# Nanobody replacements against Cmr5

The target was the bacterial CRISPR type III-B/RAMP module-associated protein Cmr5.

Target sequence: MANKTLEQEIAKFAYEKVKNSSENDKRNFKKLPALIITNGLIPTLAYYKEERNIYEAISDWLKNKKLIEGDALNYLLNSHSETLRRATLEVLKLSEYLKRFSEIEGE

Starting nanobody, numbered sequentially along the chain: QVQLQESGGGLVQAGGSLRLSCAASGSTFSIRDAGWYRQAPGKQRELVAVILDDLAFYADSVKGRFTISRDNAKNTVYLQMDSLRPEDTAVYYCNARFDGSSGEQYWGQGTQVTVSS

Folding the sequences together gives this model.
Amino acid sequence: MANKTLEQEIAKFAYEKVKNSSENDKRNFKKLPALIITNGLIPTLAYYKEERNIYEAISDWLKNKKLIEGDALNYLLNSHSETLRRATLEVLKLSEYLKRFSEIEGE
Amino acid sequence: QVQLQESGGGLVQAGGSLRLSCAASGSTFSIRDAGWYRQAPGKQRELVAVILDDLAFYADSVKGRFTISRDNAKNTVYLQMDSLRPEDTAVYYCNARFDGSSGEQYWGQGTQVTVSS
Repeated sequence: MANKTLEQEIAKFAYEKVKNSSENDKRNFKKLPALIITNGLIPTLAYYKEERNIYEAISDWLKNKKLIEGDALNYLLNSHSETLRRATLEVLKLSEYLKRFSEIEGE
Repeated sequence: QVQLQESGGGLVQAGGSLRLSCAASGSTFSIRDAGWYRQAPGKQRELVAVILDDLAFYADSVKGRFTISRDNAKNTVYLQMDSLRPEDTAVYYCNARFDGSSGEQYWGQGTQVTVSS
């Protein structure tokens, strides 16, 4: 199994989320890596709770990776620190592709 | 100054092939991300293909017919266009973002592709 297969999966998921996204969503995707690095995953999820497309992109990916069940924010608030650490790393990887695609397709 | 220079456009009959090139100059950094876009008369510009590192992605309308690739040694991005159709007629633009840039995109001036029936 090659690392490119895993990167291909993340990049494909990010591409599909971005190509139909609004300009507002693209602006939020561009900010996502920095927000996670600065504030952590849980505060970032809380910040975007009402930004459906941003929240669902993160939530859908974490469900795909089997790192959460149900609502992402509620699950991670009640999870072990190791689960939160792994989820944070997965979302950081995703967020870089979400940002990169948003930069290419947006202004 | 960083510049992107497109080449390879022209007139071709339906079913034919063209290879577009987008050569970068004025940068000491490699291309990180690049894309090809096209704009037909009276239509909005649309994404055709993107390449992020070694991963390629395509619009549904060109999937299976077009291939994006790059040569880091030449700092050049390519679009191989096979099985061309009259609907592919457009001005094709490349854009690129380089390693070490603060997020700045650079655009080529465009190259005309015309596919006759």

Nothing was measured experimentally; all structures and effects on binding were computational predictions.

## Round 1: arginine in place of Leu55

The binder's Leu55, in CDR2, lay against Glu7 and Gln8 on a target helix. Introducing arginine there lowered predicted affinity, and the starting design remained the current lead. The variant could not be placed reliably on the target. A long, charged side chain may have lost leucine's compact packing, even with a glutamate nearby.

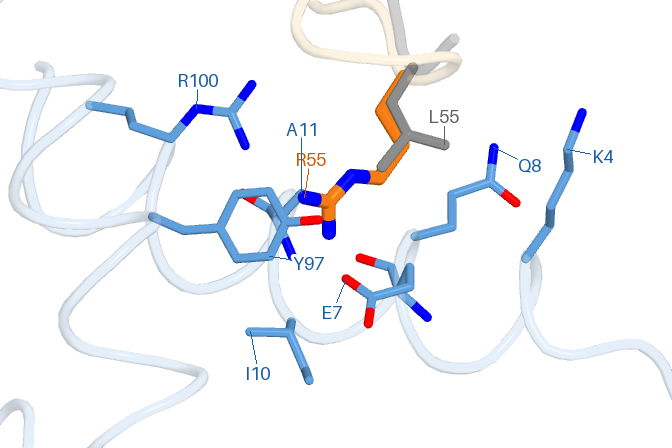
Arginine (orange) in place of Leu55 (gray), overlaid on the earlier pose near target Glu7 and Gln8 (blue). These views use one predicted model apiece and draw its polar contacts as dashes; only those that persist from model to model count as bonds in the text.

## Round 2: glutamine in place of Leu52 and Leu55, threonine in place of Asp54

In CDR2, Leu52 touched target Tyr97, Arg100, Phe101 and Ile104, Asp54 formed a salt bridge with target Lys4, and Leu55 met target Glu7 and Gln8. The computed reading was a probable loss in affinity against the current lead. No dependable pose emerged. Losing nonpolar packing and a charge pair could both have mattered, but their effects were not separated.

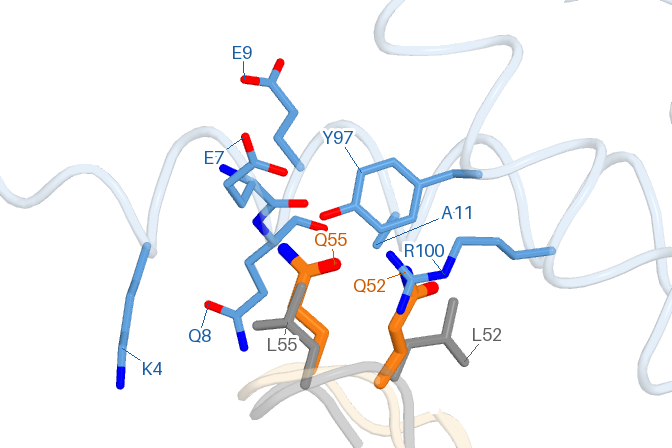
Glutamine in place of Leu52 and Leu55, overlaid on the earlier pose near target Glu7, Gln8, Tyr97 and Arg100.

## Round 3: methionine in place of Phe57

The ring of Phe57, in CDR2, rested on the target's helical residues Ala11, Lys12, Tyr15 and Phe101. The change to methionine hurt predicted binding and was dropped. The new contacts were uncertain, but since methionine is also hydrophobic, the patch probably favored the broad, rigid shape of a ring.

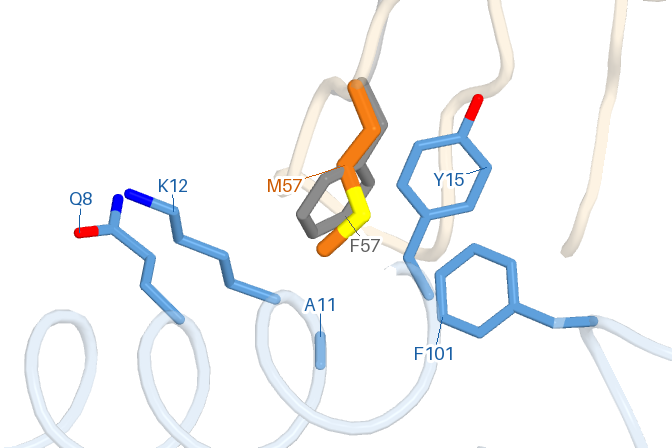
Methionine in place of Phe57, with target Ala11, Lys12, Tyr15 and Phe101.

## Round 4: leucine in place of Phe57

Leucine replaced the same binder ring, beside target Ala11, Lys12, Tyr15 and Phe101. The model indicated a weaker interface than the current lead's and gave no trustworthy placement. Like methionine, leucine presumably could not reproduce the aromatic packing against the target's tyrosine and phenylalanine.

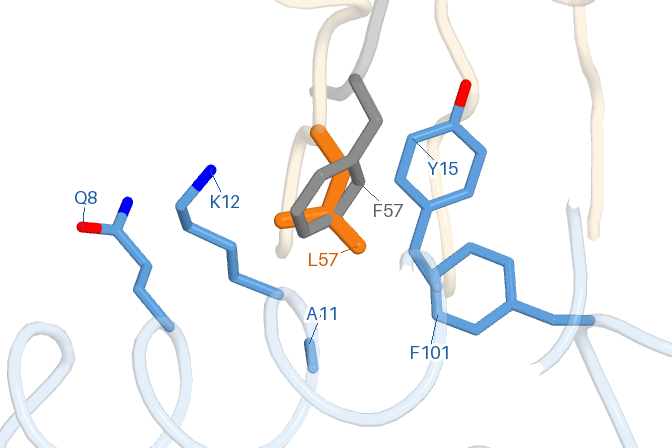
Leucine in place of Phe57, with target Ala11, Lys12, Tyr15 and Phe101.

## Round 5: serine in place of Ala59

The binder's Ala59, in CDR2, only grazed target Tyr15. With serine, predicted affinity stayed about the same, and the current lead kept its alanine. Serine made the same glancing contact, suggesting that either small side chain fitted at this edge of the interface.

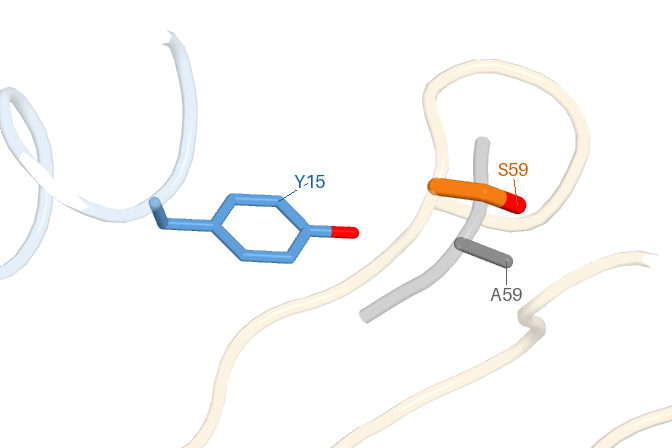
Serine in place of Ala59, with target Tyr15.

## Round 6: lysine in place of Arg32

Arg32, in CDR1, formed a salt bridge with target Glu103 while sitting near the like charge of target Arg100. Assessed against the target, the lysine variant showed a loss in predicted affinity and was set aside. Its position was unresolved. Positive charge alone seemed insufficient, so arginine's reach or flat guanidinium group may have mattered.

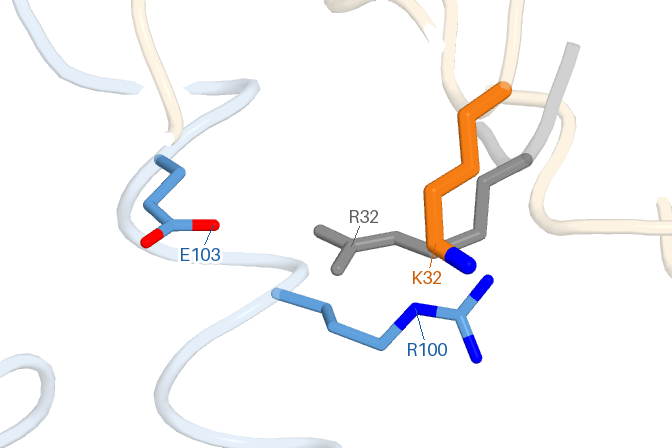
Lysine in place of Arg32, with target Arg100 and Glu103.

## Round 7: phenylalanine in place of Leu52

The binder's Leu52 nestled among Tyr97, Arg100, Phe101 and Ile104 on a target helix. Introducing phenylalanine lowered computed affinity relative to the current lead. No reliable contacts could be assigned, but the site may have required leucine's particular size and shape as well as its hydrophobicity.

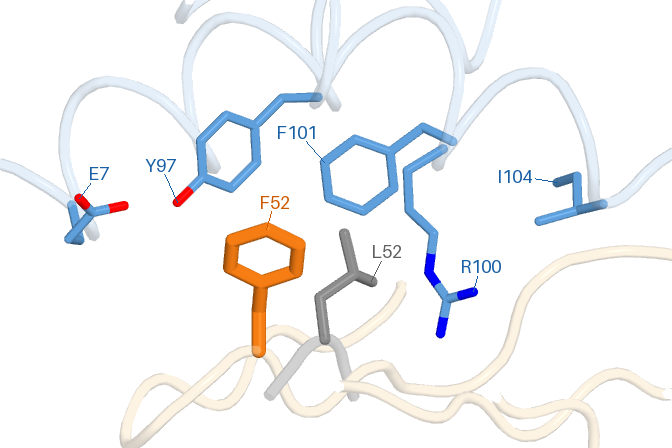
Phenylalanine in place of Leu52, with target Tyr97, Arg100, Phe101 and Ile104.

## Round 8: lysine in place of Leu52, tryptophan in place of Asp54, threonine in place of Phe57

The binder's Leu52 and Phe57 covered adjoining patches that shared target Phe101, while its Asp54 paired with target Lys4. The prediction read as a probable loss in affinity, leaving the current lead unchanged. The complex was poorly defined. Removing both hydrophobic side chains and bringing lysine near target Arg100 were plausible causes, though neither was isolated.

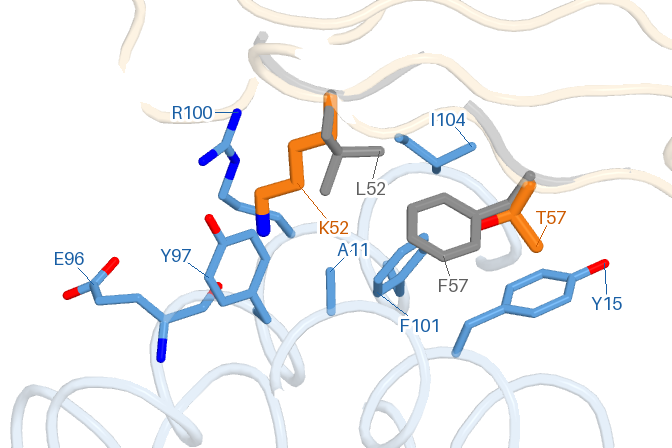
Threonine in place of Phe57 and lysine in place of Leu52, overlaid on the earlier pose near target Tyr15, Arg100 and Phe101.

## Round 9: tyrosine in place of Arg32

Tyrosine replaced the CDR1 arginine that paired with target Glu103 beside target Arg100. The change hurt modelled binding and was not kept. No clear binding arrangement was found. Any relief of like-charge repulsion apparently failed to make up for losing arginine, in keeping with the lysine result.

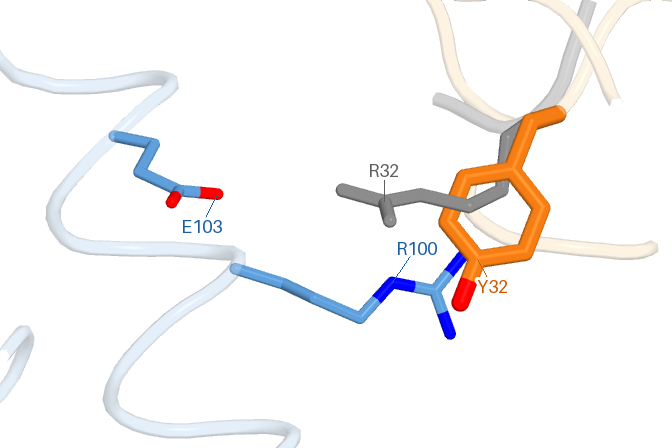
Tyrosine in place of Arg32, with target Arg100 and Glu103.

## Round 10: tyrosine in place of Asp53

Asp53, in CDR2, formed a salt bridge with target Arg100. According to the model, tyrosine weakened the interface relative to the current lead. Its own contacts remained uncertain, but a bulky neutral ring probably could not substitute for the carboxylate facing that arginine.

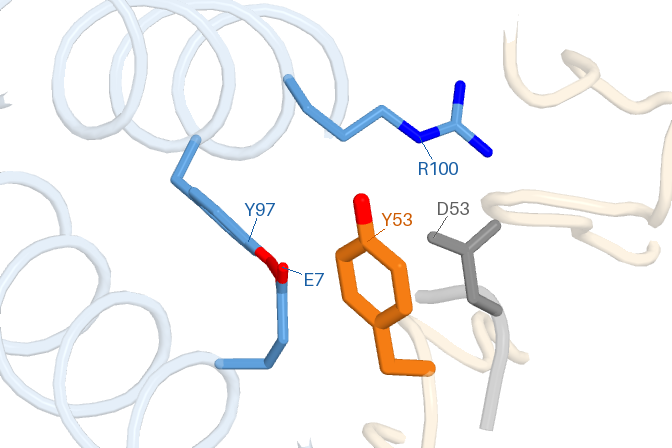
Tyrosine in place of Asp53, with target Glu7, Tyr97 and Arg100.

## Round 11: proline in place of Leu52

Proline replaced the binder leucine that lay against target Tyr97, Arg100, Phe101 and Ile104. Predicted affinity was diminished versus the current lead, and the variant had no convincing pose. Proline probably failed to fill leucine's space, and its constrained backbone may also have distorted CDR2.

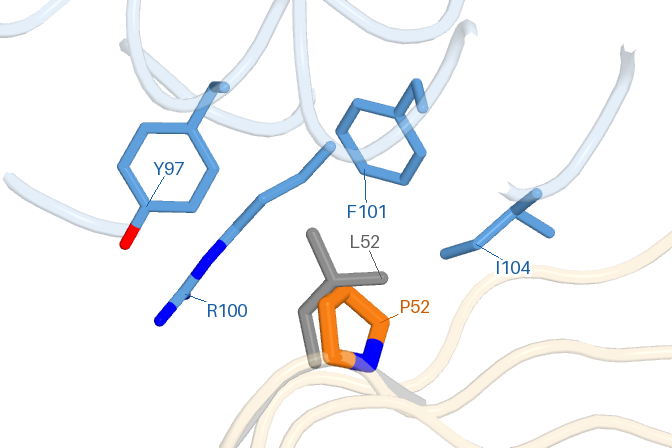
Proline in place of Leu52, with target Tyr97, Arg100, Phe101 and Ile104.

## Round 12: serine in place of Gln105

Gln105, in CDR3, made a hydrogen bond to the backbone of target Glu103. Evaluated against the target, the serine variant showed a gain in predicted affinity and became the current lead.

The new Ser105 touched and hydrogen-bonded to Glu107, in the target's terminal loop. The binder's framework Trp107 also came to rest against that glutamate, while its Leu47 lost contact with target Tyr15. The shorter side chain may have made room for the end of the target chain while still offering it a polar partner.

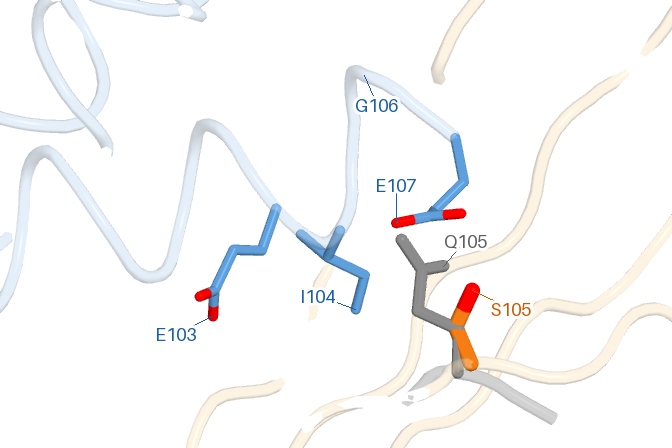
Serine in place of Gln105, with target Glu103, Ile104, Gly106 and Glu107.

## Round 13: phenylalanine in place of Leu52, aspartate in place of Glu104, glutamine in place of Ser105

In the current lead, Leu52 touched target Tyr97, Arg100 and Phe101, Ser105 hydrogen-bonded to target Glu107, and the binder's Glu104 had no persistent partner. Introducing these replacements lowered predicted affinity sharply, and none was kept. The pose was unreliable. Phenylalanine at binder position 52 and glutamine at 105 had each fared worse in single comparisons, so both probably contributed; aspartate's role was unknown.

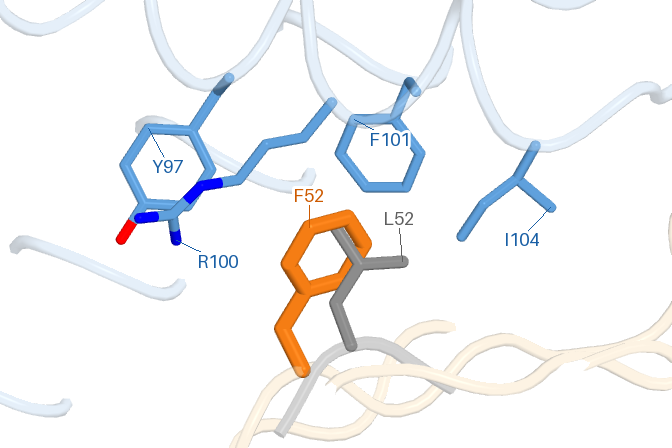
Phenylalanine in place of Leu52, with target Tyr97, Arg100, Phe101 and Ile104.

## Round 14: asparagine in place of Ser101, serine in place of Gly103, isoleucine in place of Glu104

None of the original CDR3 residues at these positions touched the target consistently. The computed reading was a probable gain in affinity, and all three replacements entered the current lead.

The new residues made no lasting contacts either. In the binder's framework, Tyr37 gained packing against target Glu107 and Leu47 against target Ile104, while Arg97 in CDR3 lost its salt bridge to target Glu103. A shift in loop shape or charge may have reseated the binder, but no single replacement could be credited.

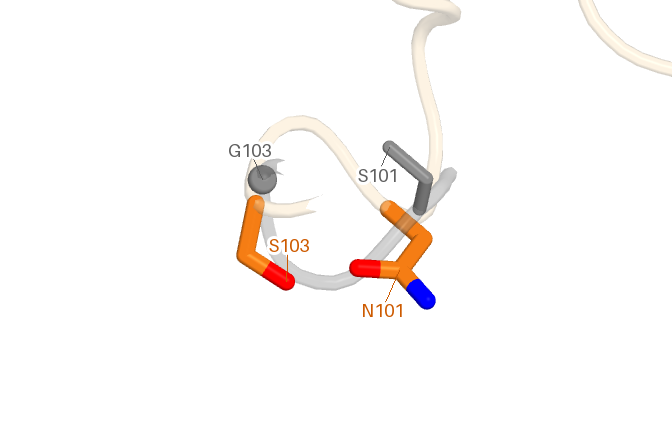
Asparagine in place of Ser101 and serine in place of Gly103, with no target residue near enough to draw.

## Round 15: tryptophan in place of Arg32 and Ser105, valine in place of Leu55

The binder's Arg32 paired with target Glu103 and lay against target Arg100, its Leu55 touched target Gln8, and its Ser105 hydrogen-bonded to target Glu107. The combined change badly hurt predicted binding and was discarded. The variant could not be positioned with confidence. Large rings may have disrupted both polar sites, and valine may have fallen short of leucine's packing.

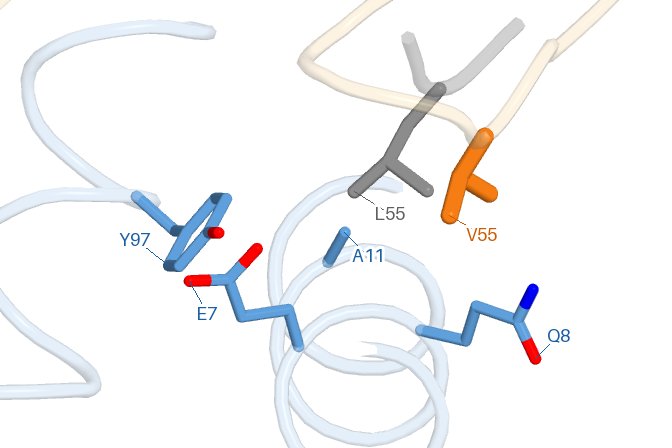
Valine in place of Leu55, with target Glu7, Gln8, Ala11 and Tyr97.

## Round 16: tyrosine in place of Leu52, leucine in place of Tyr58, histidine in place of Asn95

In CDR2, Leu52 met target Tyr97, Arg100, Phe101 and Ile104, and Tyr58 made a backbone hydrogen bond to target Tyr15. Asn95, in CDR3, just brushed target Glu107. The model indicated a much weaker interface than the current lead's, with no settled pose. A poorly fitting ring at binder position 52 would agree with round 7, although the other replacements could have contributed.

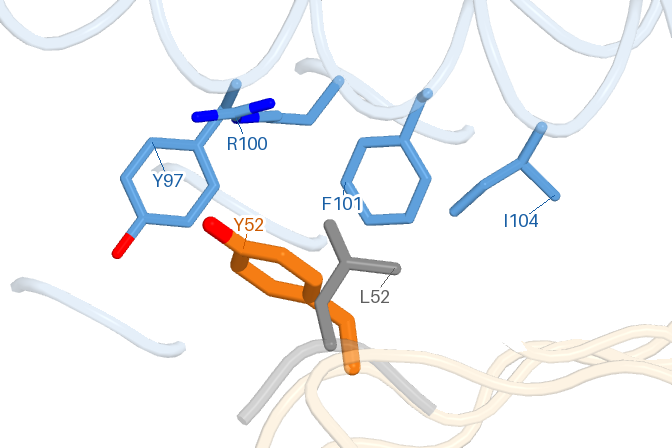
Tyrosine in place of Leu52, with target Tyr97, Arg100, Phe101 and Ile104.

## Round 17: glycine in place of Ala56, proline in place of Ser102

Neither Ala56 in CDR2 nor Ser102 in CDR3 kept regular contact with the target. Predicted affinity improved over the current lead, and both replacements were carried forward. Neither new residue engaged the target steadily, but the binder's Val50 regained packing against target Phe101. Glycine permits more backbone conformations and proline fewer, so either might have helped its loop settle.

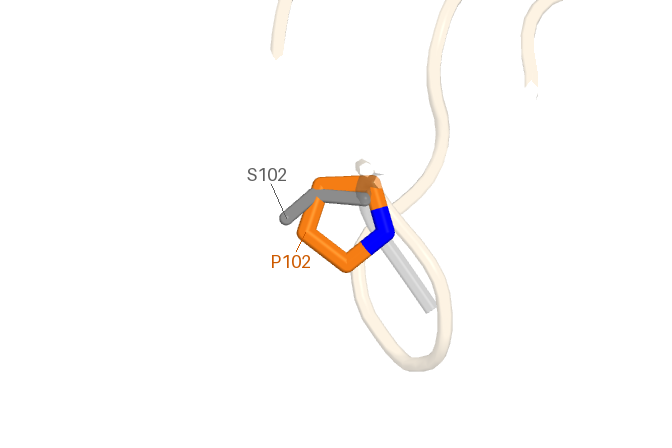
Proline in place of Ser102, with no target residue near enough to draw.

## Round 18: glycine in place of Asp33, tryptophan in place of Leu52, phenylalanine in place of Ser105

Asp33, in CDR1, formed a salt bridge with target Arg100 and touched target Ile104, close to the like charge of target Glu103. The binder's Leu52 met target Arg100, Phe101 and Ile104, and its Ser105 hydrogen-bonded to target Glu107. Assessed against the target, the variant showed a large loss in predicted affinity and was dropped. Its contacts could not be established. Lost polar bonds and crowding by the new rings were possible, inseparable causes.

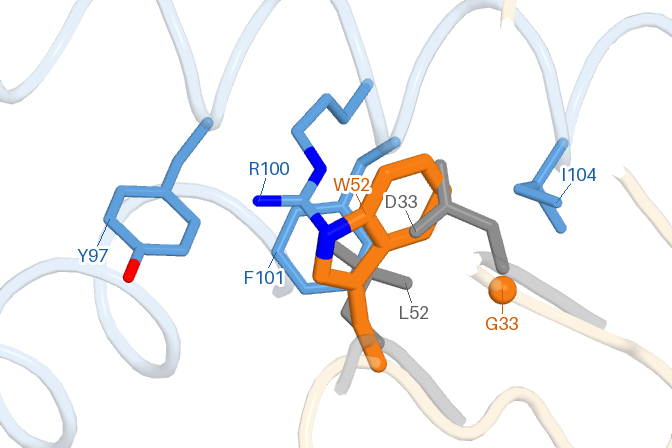
Tryptophan in place of Leu52 and glycine in place of Asp33, overlaid on the earlier pose near target Arg100, Phe101 and Ile104.

## Round 19: serine in place of Asp99

Asp99, in CDR3, had no stable contact with the target. Introducing serine raised predicted affinity, and the variant became the current lead. Serine found no steady partner either, so the contacts did not explain the gain. One possibility was that a less negative CDR3 better suited the acidic end of the target.

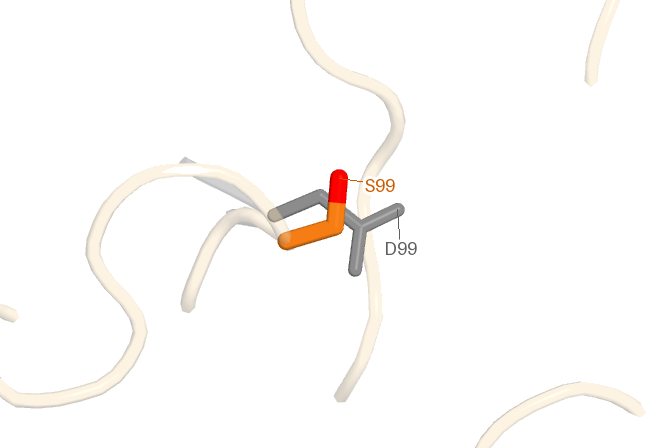
Serine in place of Asp99, with no target residue near enough to draw.

## The accumulated replacements

The design from round 19 was the best overall, with far better predicted binding than the start and a confidently modelled interface. It carried glycine in place of Ala56, asparagine in place of Ser101, proline in place of Ser102, isoleucine in place of Glu104, and serine in place of Asp99, Gly103 and Gln105.

Final sequence: QVQLQESGGGLVQAGGSLRLSCAASGSTFSIRDAGWYRQAPGKQRELVAVILDDLGFYADSVKGRFTISRDNAKNTVYLQMDSLRPEDTAVYYCNARFSGNPSISYWGQGTQVTVSS

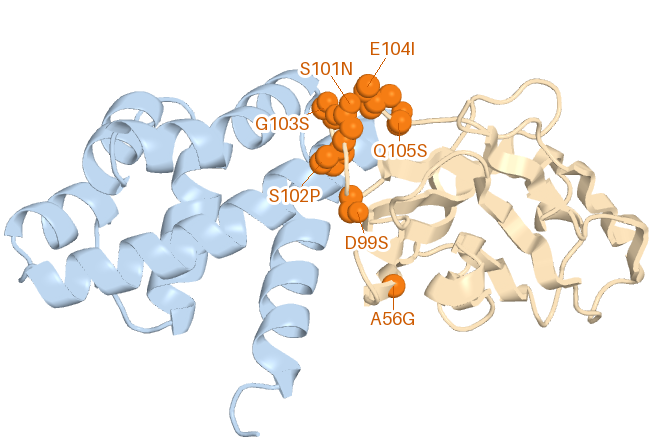
The final complex, with the target pale blue, the binder pale orange and the side chains that differ from the start as orange spheres.

## What the predictions favored against Cmr5

Against the target helices, the predictions favored keeping the hydrophobic shapes of CDR2. In the final binder, Leu52 lay on target Tyr97, Arg100 and Phe101, Leu55 on target Glu7 and Gln8, and aromatic Phe57 on target Ala11, Lys12, Tyr15 and Phe101. The binder's Leu47 and Val50, never varied, covered target Ile104.

Around this core, they favored an acidic residue at binder position 53, facing target Arg100. The binder's Asp33 shared that partner but was never replaced alone. Arginine was preferred to lysine or tyrosine at binder position 32, although it ended up resting on target Arg100 without its original salt bridge.

At binder position 105, small, polar serine was preferred. Its partner, target Glu107, was finally also engaged by the binder's Tyr37, Arg45, Asn95, Arg97 and Trp107. The other predicted gains came from loop positions without steady target contacts, mostly in CDR3, which made these the most promising places to vary.

The predictions argued against phenylalanine or proline at binder position 52, tyrosine at 53, arginine at 55, and methionine or leucine at 57. Polar residues or other rings at 52, and large rings at 105, also fared poorly, though they were tried only alongside other replacements.